Q: What are the two sequences?

A: The target is the nucleoid-associated protein TTHT_1101 from Acidobacteriota, possibly just one domain of it: MADINFLMKQAKKMQQMLQKKLEELRVEATSGGGAVKVVLNGHKEVLSLKIEDDSIIEDKEMLEDLIVAALSEGYRKVDEEVESSMKGLGGLGFPGLF

The starting binder is an antibody Fv: VH: EVQLQESGPSLVKPSQTLSLTCSVTGDSSDSDLFSWIRKFPGNKLEYMGYIHPSGGPKYHPSLKSRISITRDTSKNQYYLQLNSVTTEDTATYYCASLTHEVWGAGTTVTVSS VL: DIVLTQSPATLSVTPGDSVSLSCRASQSVRVDLHWYQQKSHESPRLLIKYVNFLMSGIPSRFSGSGSGTDFTLSINSVETEDFGMYFCQQDRKRPQTFGGGTKLEIK

Predicted starting complex, target first:
């Protein structure tokens, strides 16, 4: 029977590894042909938002739509990167976790 | 897989207009953005500007009075014009994607009489 | 304009040494600070985006840290292929600006 302290120590190490990978991840997403650019980390925190095409500022509805579109794309990309990272952890000796 | 290549004269006389072309090849989207950057003797880099298809060009304030960046989407080419050049405009000129992940090889332009 | 000050201007090292290159911004650029390498007769190459995000194909001996106004590029165990110029660049505020560069050269 595996030692409970050993299993808890391994779980803590894996959680720490996951948190570090999420914090360090950088995902860039755009909308409106690059008019809006966002950068997210693996926790889906918005680290940067830029409006590269100043003409959209005068159209509030378009600006709002493009920000939402860029964020939606960013969230989708973060989900893909996180899923790919979890597959890698499974390959590192944790088969069946995923 | 975008590739960029600058072309134009290597020697321009003072007071003339420097004209460069950035040719874009590979699978670029219709809305890709490209910028112009130059490197002076002594390794100083200067961001010159870019152009957005719908919003037009944005220039470094110090160049605004004499720079023009334009595009021809049918040829997938971007152009730099710099008017009234002086020897201080001697540099290697690069085009780069807006994210600066892809750069052209650069073209060295000397401004001399 | 945001001025980026890189130090030292030149860093002479032996392969195998570990080094740190400094970039200091005149005002906060938050996380919008990027690092480039340029070797002789080559175009600049993006190494690190957004302070600490290592680009694909860049060796893991490169790393970045910092925030706000003070940033560091670290190279653990310099290899002969690493010699060249290193630039920081900010795109937090227009106009985008580059640092003056640090030359990494063989001792």
């Amino acid at each position: 029977m595996a030692d409970i302290n050993f299993l808890m120590k391994q779980a803590k190490k894996m959680q720490q590894m996951l948190q570090k990978k999420l914090e360090e991840l950088r995902v860039e997403a755009t909308s409106g042909g690059g008019a809006v650019k966002v950068v997210l980390n693996g926790h889906k925190e918005v680290l940067s938002l830029k409006i590269e095409d100043d003409s959209i500022i005068e159209d509030k509805e378009m600006l709002e739509d493009l920000i939402v579109a860029a964020l939606s794309e960013g969230y989708r990309k973060v989900d893909e990167e996180v899923e790919s990272s979890m597959k890698g952890l499974g390959g590192l000796g944790f088969p069946g976790l995923f | 897989e975008v590739q960029l290549q600058e072309s134009g004269p290597s020697l321009v006389k003072p007071s003339q207009t420097l004209s460069l072309t950035c040719s874009v090849t590979g699978d670029s989207s219709d809305s890709d953005l490209f910028s112009w950057i130059r490197k002076f003797p002594g390794n100083k880099l200067e961001y010159m500007g870019y152009i957005h298809p719908s919003g037009g060009p944005k220039y470094h304030p110090s160049l605004k009075s004499r720079i023009s960046i334009t595009r021809d989407t049918s040829k997938n080419q971007y152009y730099l014009q710099l008017n009234s050049v002086t020897t201080e405009d001697t540099a290697t000129y690069y085009c780069a994607s807006l994210t600066h992940e892809v750069w052209g090889a650069g073209t060295t332009v000397t401004v001399s009489s | 304009d945001i001025v980026l000050t890189q130090s030292p201007a030149t860093l002479s090292v032996t392969p195998g040494d570990s080094v740190s290159l400094s970039c200091r911004a005149s005002q906060s650029v938050r996380v919008d600070l990027h690092w480039y390498q340029q070797k002789s007769h080559e175009s600049p190459r993006l190494l690190i985006k957004y302070v600490n995000f290592l680009m694909s194909g860049i060796p893991s001996r490169f790393s970045g840290s910092g925030s706000g106004t003070d940033f560091t590029l670290s190279i653990n165990s310099v290899e002969t292929e690493d010699f060249g110029m290193y630039f920081c660049q900010q795109d937090r505020k227009r106009p985008q600006t580059f640092g003056g560069g640090t030359k990494l050269e063989i001792k």

Numbering is sequential along each chain. All structures and binding effects described here are computed, not measured.

Q: What does the site look like?

A: Target strands carry Glu28, Lys37, Val39 and Leu47 through Ile51, flanked by Arg26, a glycine-rich loop and the acidic run Glu52, Asp53, Asp54. The light chain covers the strands, while heavy-chain CDR-H2 faces the acidic run.

Q: What does the first round, heavy-chain G56A in CDR-H2, do?

A: Predicted affinity decreases. Neither residue holds a steady target contact, but nearby heavy-chain His52 loses its hydrogen bond to target Asp53. The loop may need glycine's backbone freedom.

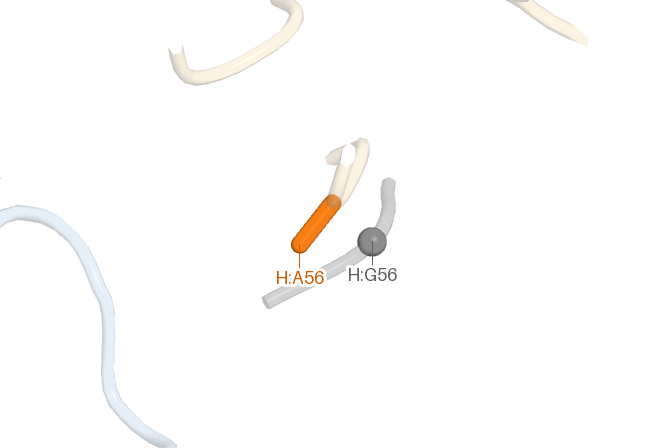
Heavy-chain G56A, with no target residue near enough to draw; close-ups show old side chains gray, new ones orange and target residues blue. Throughout, dashed lines are the polar contacts of just the one model drawn; only those that persist from model to model count as bonds in the text.

Q: And heavy-chain S31F+Y50R+H52K with light-chain V31I?

A: The calculation disfavors this set. In the parent sequence, heavy-chain Ser31 grazes target Gly33, Tyr50 and His52 hydrogen-bond to target Glu52 and Asp53 respectively, and light-chain Val31 rests against target Leu47. The variant cannot be placed reliably, so its contacts offer no explanation.

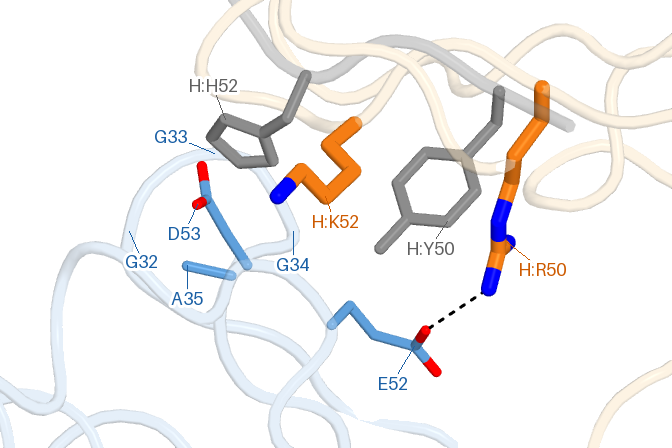
Heavy-chain Y50R+H52K near target Gly33, Glu52 and Asp53.

Q: How does light-chain Q96Y in CDR-L3 fare?

A: It is expected to enhance affinity and joins the parent sequence. Glutamine has no lasting contact, whereas the longer tyrosine hydrogen-bonds to target Glu52. That apparently outweighs losing the heavy-chain His52 bond to target Asp53 and the light-chain Asp32 salt bridge to target Lys50.

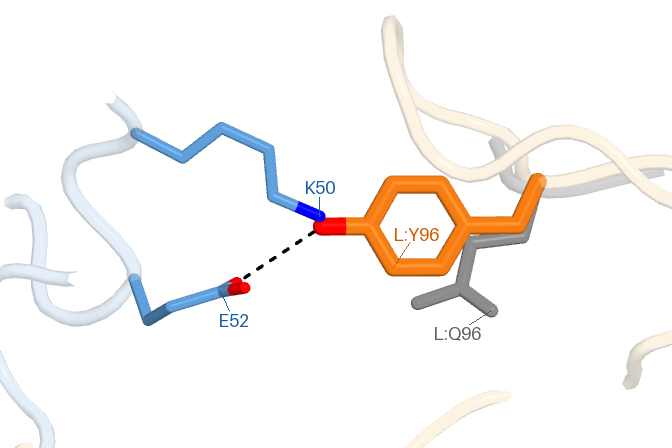
Light-chain Q96Y beside target Lys50 and Glu52.

Q: What about light-chain Y50L in CDR-L2?

A: This swap is expected to reduce affinity. Leucine keeps tyrosine's packing against target Arg26 and Val39 but loses its hydrogen bonds to Arg26 and Glu28. Heavy-chain His52 also releases the target Ala35 backbone. Hydrophobic contact alone seems insufficient on this partly charged surface.

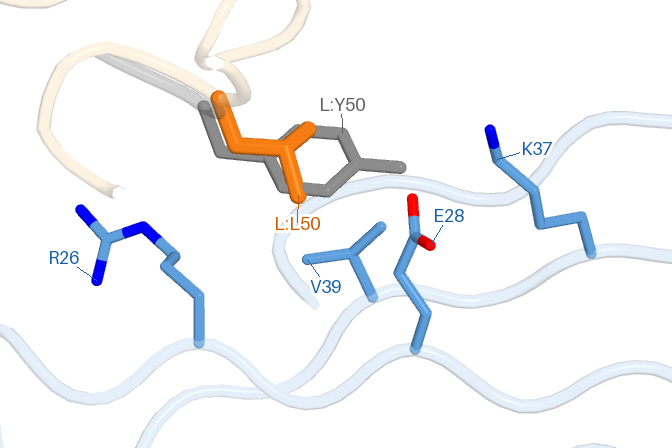
Light-chain Y50L with target Arg26, Glu28, Lys37 and Val39.

Q: What happens with heavy-chain H52L+S54L in CDR-H2?

A: Predicted affinity increases, and both swaps carry forward. Leu52 lies against target Gly34 and Glu52, replacing histidine's packing and its hydrogen bonds to the Gly33 and Ala35 backbone. Leu54 gives up serine's bond to target Asp53 and finds no steady partner. Nonpolar packing may suit the glycine loop, but neither swap can be credited separately.

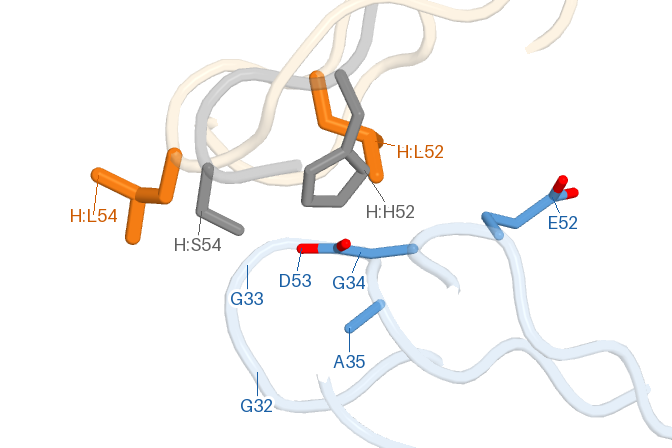
Heavy-chain H52L+S54L near target Gly33, Gly34, Ala35, Glu52 and Asp53.

Q: And light-chain N52K in CDR-L2?

A: Predicted affinity is essentially unchanged, so the parent sequence stands. Asparagine hydrogen-bonds to target Arg26. Lysine instead forms a salt bridge with Glu23 and leans on Glu24, but sits near the positive Arg26, so gains and losses plausibly cancel.

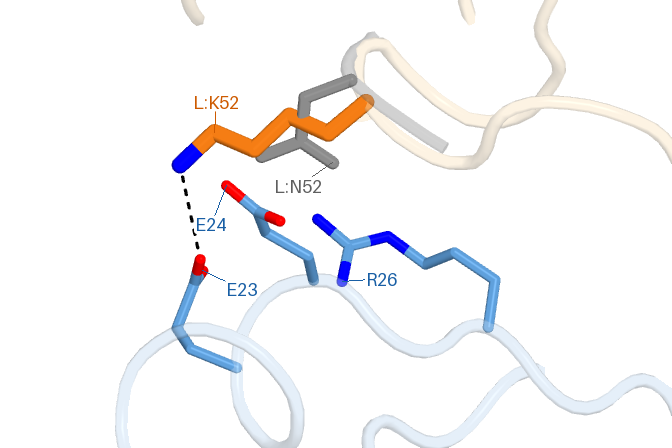
Light-chain N52K among target Glu23, Glu24 and Arg26.

Q: What does heavy-chain L33Q in CDR-H1 do?

A: The calculation is indifferent, and the swap is not kept. Leucine packs against target Glu52, which glutamine only brushes. Heavy-chain Asp32 gains contacts with target Thr30 and Gly34, perhaps offsetting this and other losses.

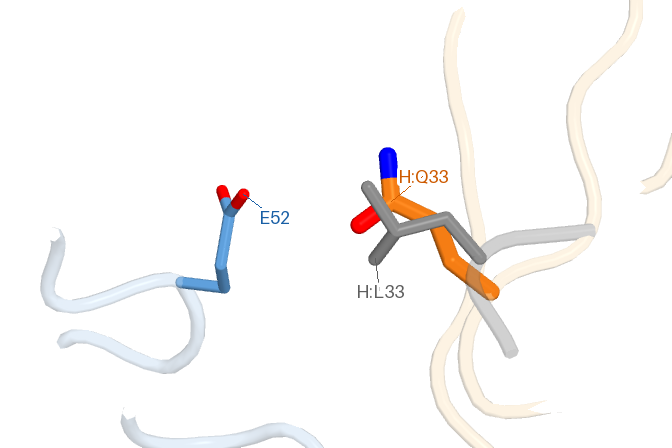
Heavy-chain L33Q beside target Glu52.

Q: What about heavy-chain Y50R alone, in CDR-H2?

A: Predicted affinity decreases sharply. Tyrosine hydrogen-bonds to both the backbone and side chain of target Glu52. Arginine keeps the backbone bond and forms a salt bridge, but heavy-chain Ser31, Leu33 and Lys58 lose their packing on the target. Complementary charge apparently cannot make up for disturbing the surrounding fit.

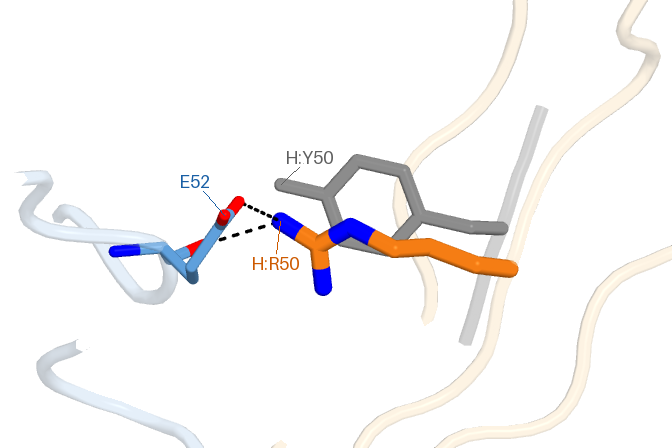
Heavy-chain Y50R beside target Glu52.

Q: And heavy-chain Y50H?

A: It is disfavored by the calculation. The shorter histidine scarcely reaches target Glu52, tyrosine's hydrogen bonds disappear, and heavy-chain Leu33 and Lys58 again lose their packing. Together, the two replacements suggest that tyrosine's shape and hydroxyl placement matter.

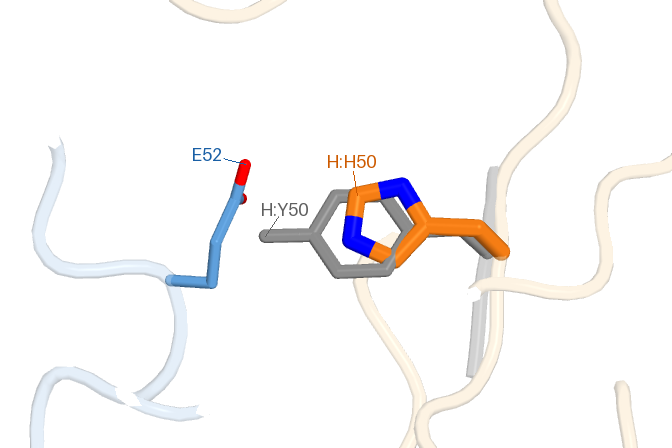
Heavy-chain Y50H beside target Glu52.

Q: How does light-chain V31Y+R92W, in CDR-L1 and CDR-L3, fare?

A: Predicted affinity holds about level, and neither swap is kept. Tyr31 rests on target Leu47 as valine does. Arg92 grazes target Lys50, and tryptophan merely skims Ser48 through Lys50, so the larger rings seem to add little.

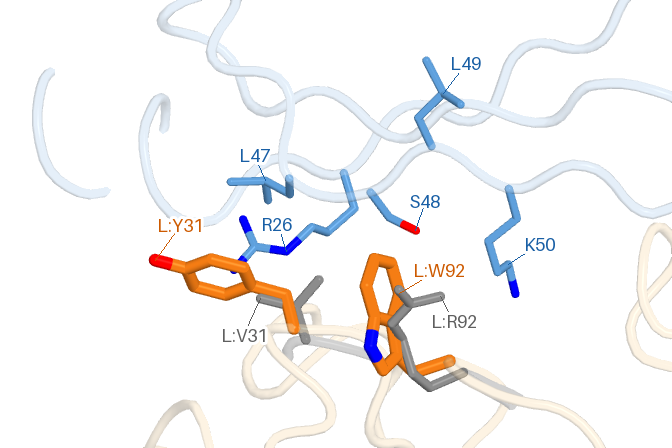
Light-chain V31Y+R92W along target Leu47, Ser48, Leu49 and Lys50.

Q: What about heavy-chain L33Q with light-chain R30L+N52K+F53A?

A: The calculation favors this combination, which becomes the parent sequence. Heavy-chain Gln33 loosens contact with target Glu52, and light-chain Lys52 again pairs with target Glu23. In CDR-L1, Leu30 brushes target Leu47, where arginine has no steady contact. In CDR-L2, Ala53 keeps phenylalanine's contact with target Arg26 but not Leu25. Light-chain Arg92 also gains a hydrogen bond to target Ser48.

L33Q and N52K are each neutral alone, so R30L, F53A or the combination may be responsible.

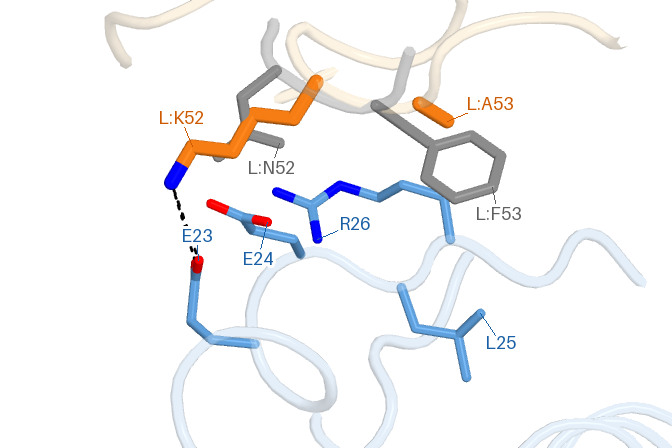
Light-chain N52K+F53A near target Glu23, Glu24, Leu25 and Arg26.

Q: And light-chain V51I in CDR-L2?

A: No clear affinity change is predicted, so valine stays. Neither side chain steadily engages the target, which probably leaves the extra carbon little to do.

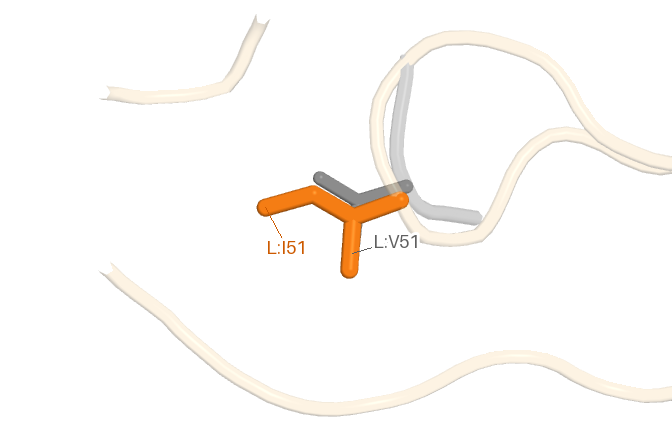
Light-chain V51I, with no target residue near enough to draw.

Q: What does heavy-chain L52V with light-chain D32R+Y50F+D91S do?

A: It is expected to reduce affinity greatly. No reliable binding pose emerges, so the new contacts are unknown. The set shortens the heavy-chain leucine lying on target Gly34, removes the light-chain hydroxyl facing target Glu28, and replaces the light-chain aspartates holding target Ser48 and Lys50. Any of these could contribute.

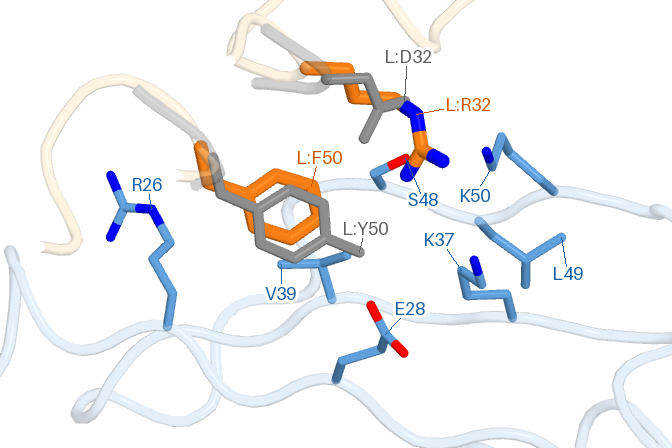
Light-chain D32R+Y50F, overlaid on the parent sequence's pose, near target Arg26, Glu28, Ser48 and Lys50.

Q: What about light-chain D32S in CDR-L1?

A: Predicted affinity decreases by a wide margin. Aspartate hydrogen-bonds to target Ser48, which serine hardly reaches, and light-chain Arg92 loses its own bond to Ser48. The carboxylate probably organizes this polar cluster, and its charge suits nearby target Lys50.

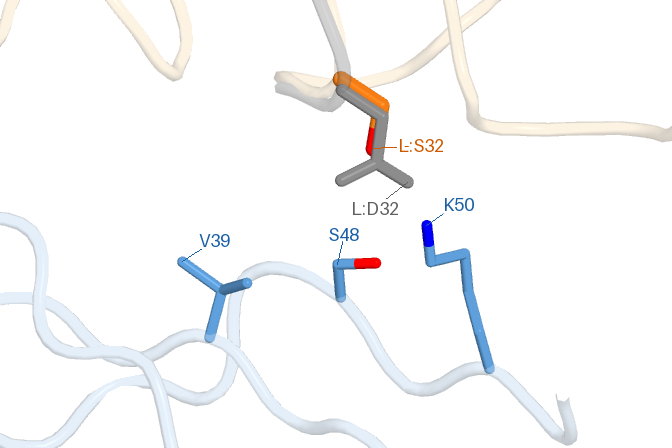
Light-chain D32S with target Val39, Ser48 and Lys50.

Q: And heavy-chain K58Y in CDR-H2?

A: The swap is roughly neutral in the calculation and is set aside. Tyrosine loses lysine's packing against target Asp54, while heavy-chain Pro53 and Leu54 settle against target Gly33, possibly compensating.

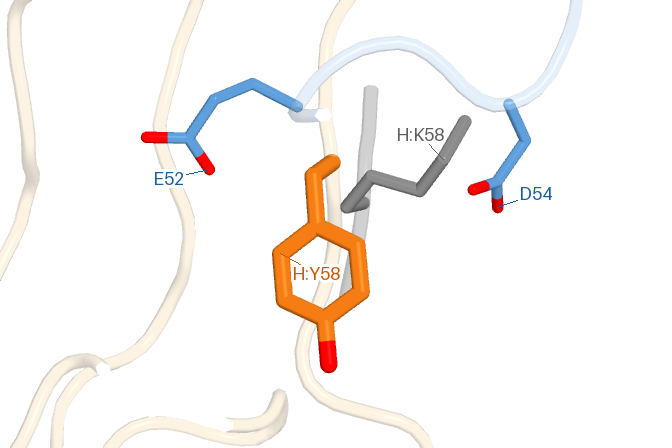
Heavy-chain K58Y near target Glu52 and Asp54.

Q: What happens on reverting with light-chain K52N?

A: Predicted affinity stays much the same, and lysine remains. Asparagine only brushes target Glu24 and Arg26, giving up both the Glu23 salt bridge and the like-charge encounter with Arg26. Lysine thus seems unnecessary for the earlier combined gain.

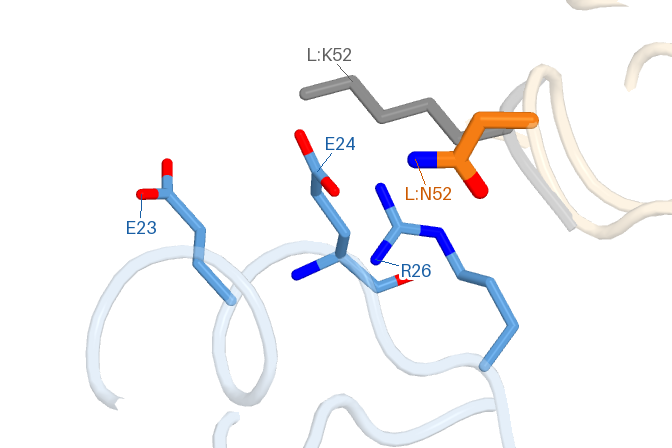
Light-chain K52N among target Glu23, Glu24 and Arg26.

Q: And light-chain Y96S in CDR-L3?

A: The calculation disfavors it. Serine loses tyrosine's hydrogen bond to target Glu52, and heavy-chain Tyr50 stops packing against that residue. As with the original glutamine, a polar group without tyrosine's reach appears inadequate.

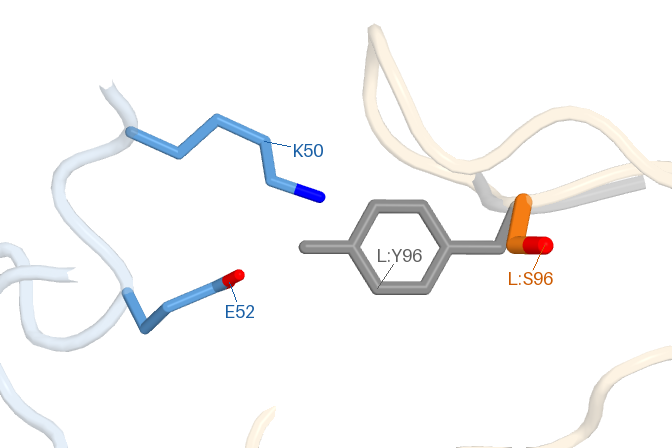
Light-chain Y96S beside target Lys50 and Glu52.

Q: Which design is best overall?

A: It carries heavy-chain L33Q+H52L+S54L and light-chain R30L+N52K+F53A+Q96Y. Its predicted affinity is far above the starting design's, with moderate confidence in the modelled interface.

Its sequence is: VH: EVQLQESGPSLVKPSQTLSLTCSVTGDSSDSDQFSWIRKFPGNKLEYMGYILPLGGPKYHPSLKSRISITRDTSKNQYYLQLNSVTTEDTATYYCASLTHEVWGAGTTVTVSS VL: DIVLTQSPATLSVTPGDSVSLSCRASQSVLVDLHWYQQKSHESPRLLIKYVKALMSGIPSRFSGSGSGTDFTLSINSVETEDFGMYFCQQDRKRPYTFGGGTKLEIK

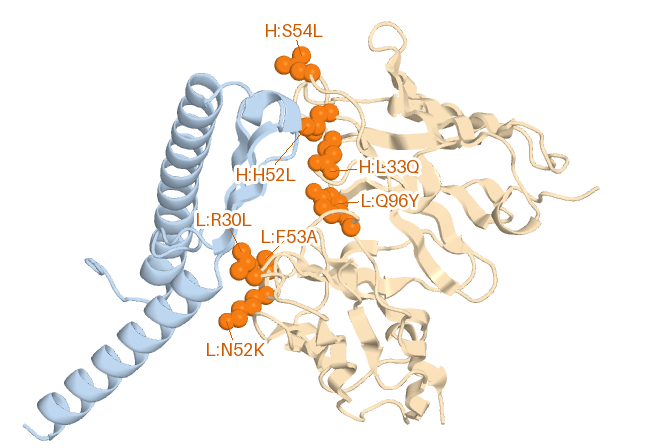
The final complex, with the target pale blue, the binder pale orange and side chains that differ from the start as orange spheres.

Q: What does this target want from a binder?

A: The predictions favor tyrosines at heavy-chain 50 and light-chain 96, both hydrogen-bonding to target Glu52. They also favor light-chain Tyr50, which combines packing on target Arg26 and Val39 with a bond to Glu28, and light-chain Asp32 at target Ser48.

Leucines at heavy-chain 52 and 54 are favored as a pair beside the glycine loop. Light-chain Lys49, Asp91 and Arg94 form salt bridges with target Glu28, Lys50 and Asp54, though their individual contributions are untested. Heavy-chain 33 and 58 and light-chain 51 and 52 tolerate the alternatives tried.

The predictions argue against shortening the key tyrosines or light-chain Asp32, replacing heavy-chain Gly56 with alanine, or giving up a well-fitted tyrosine just to gain a salt bridge.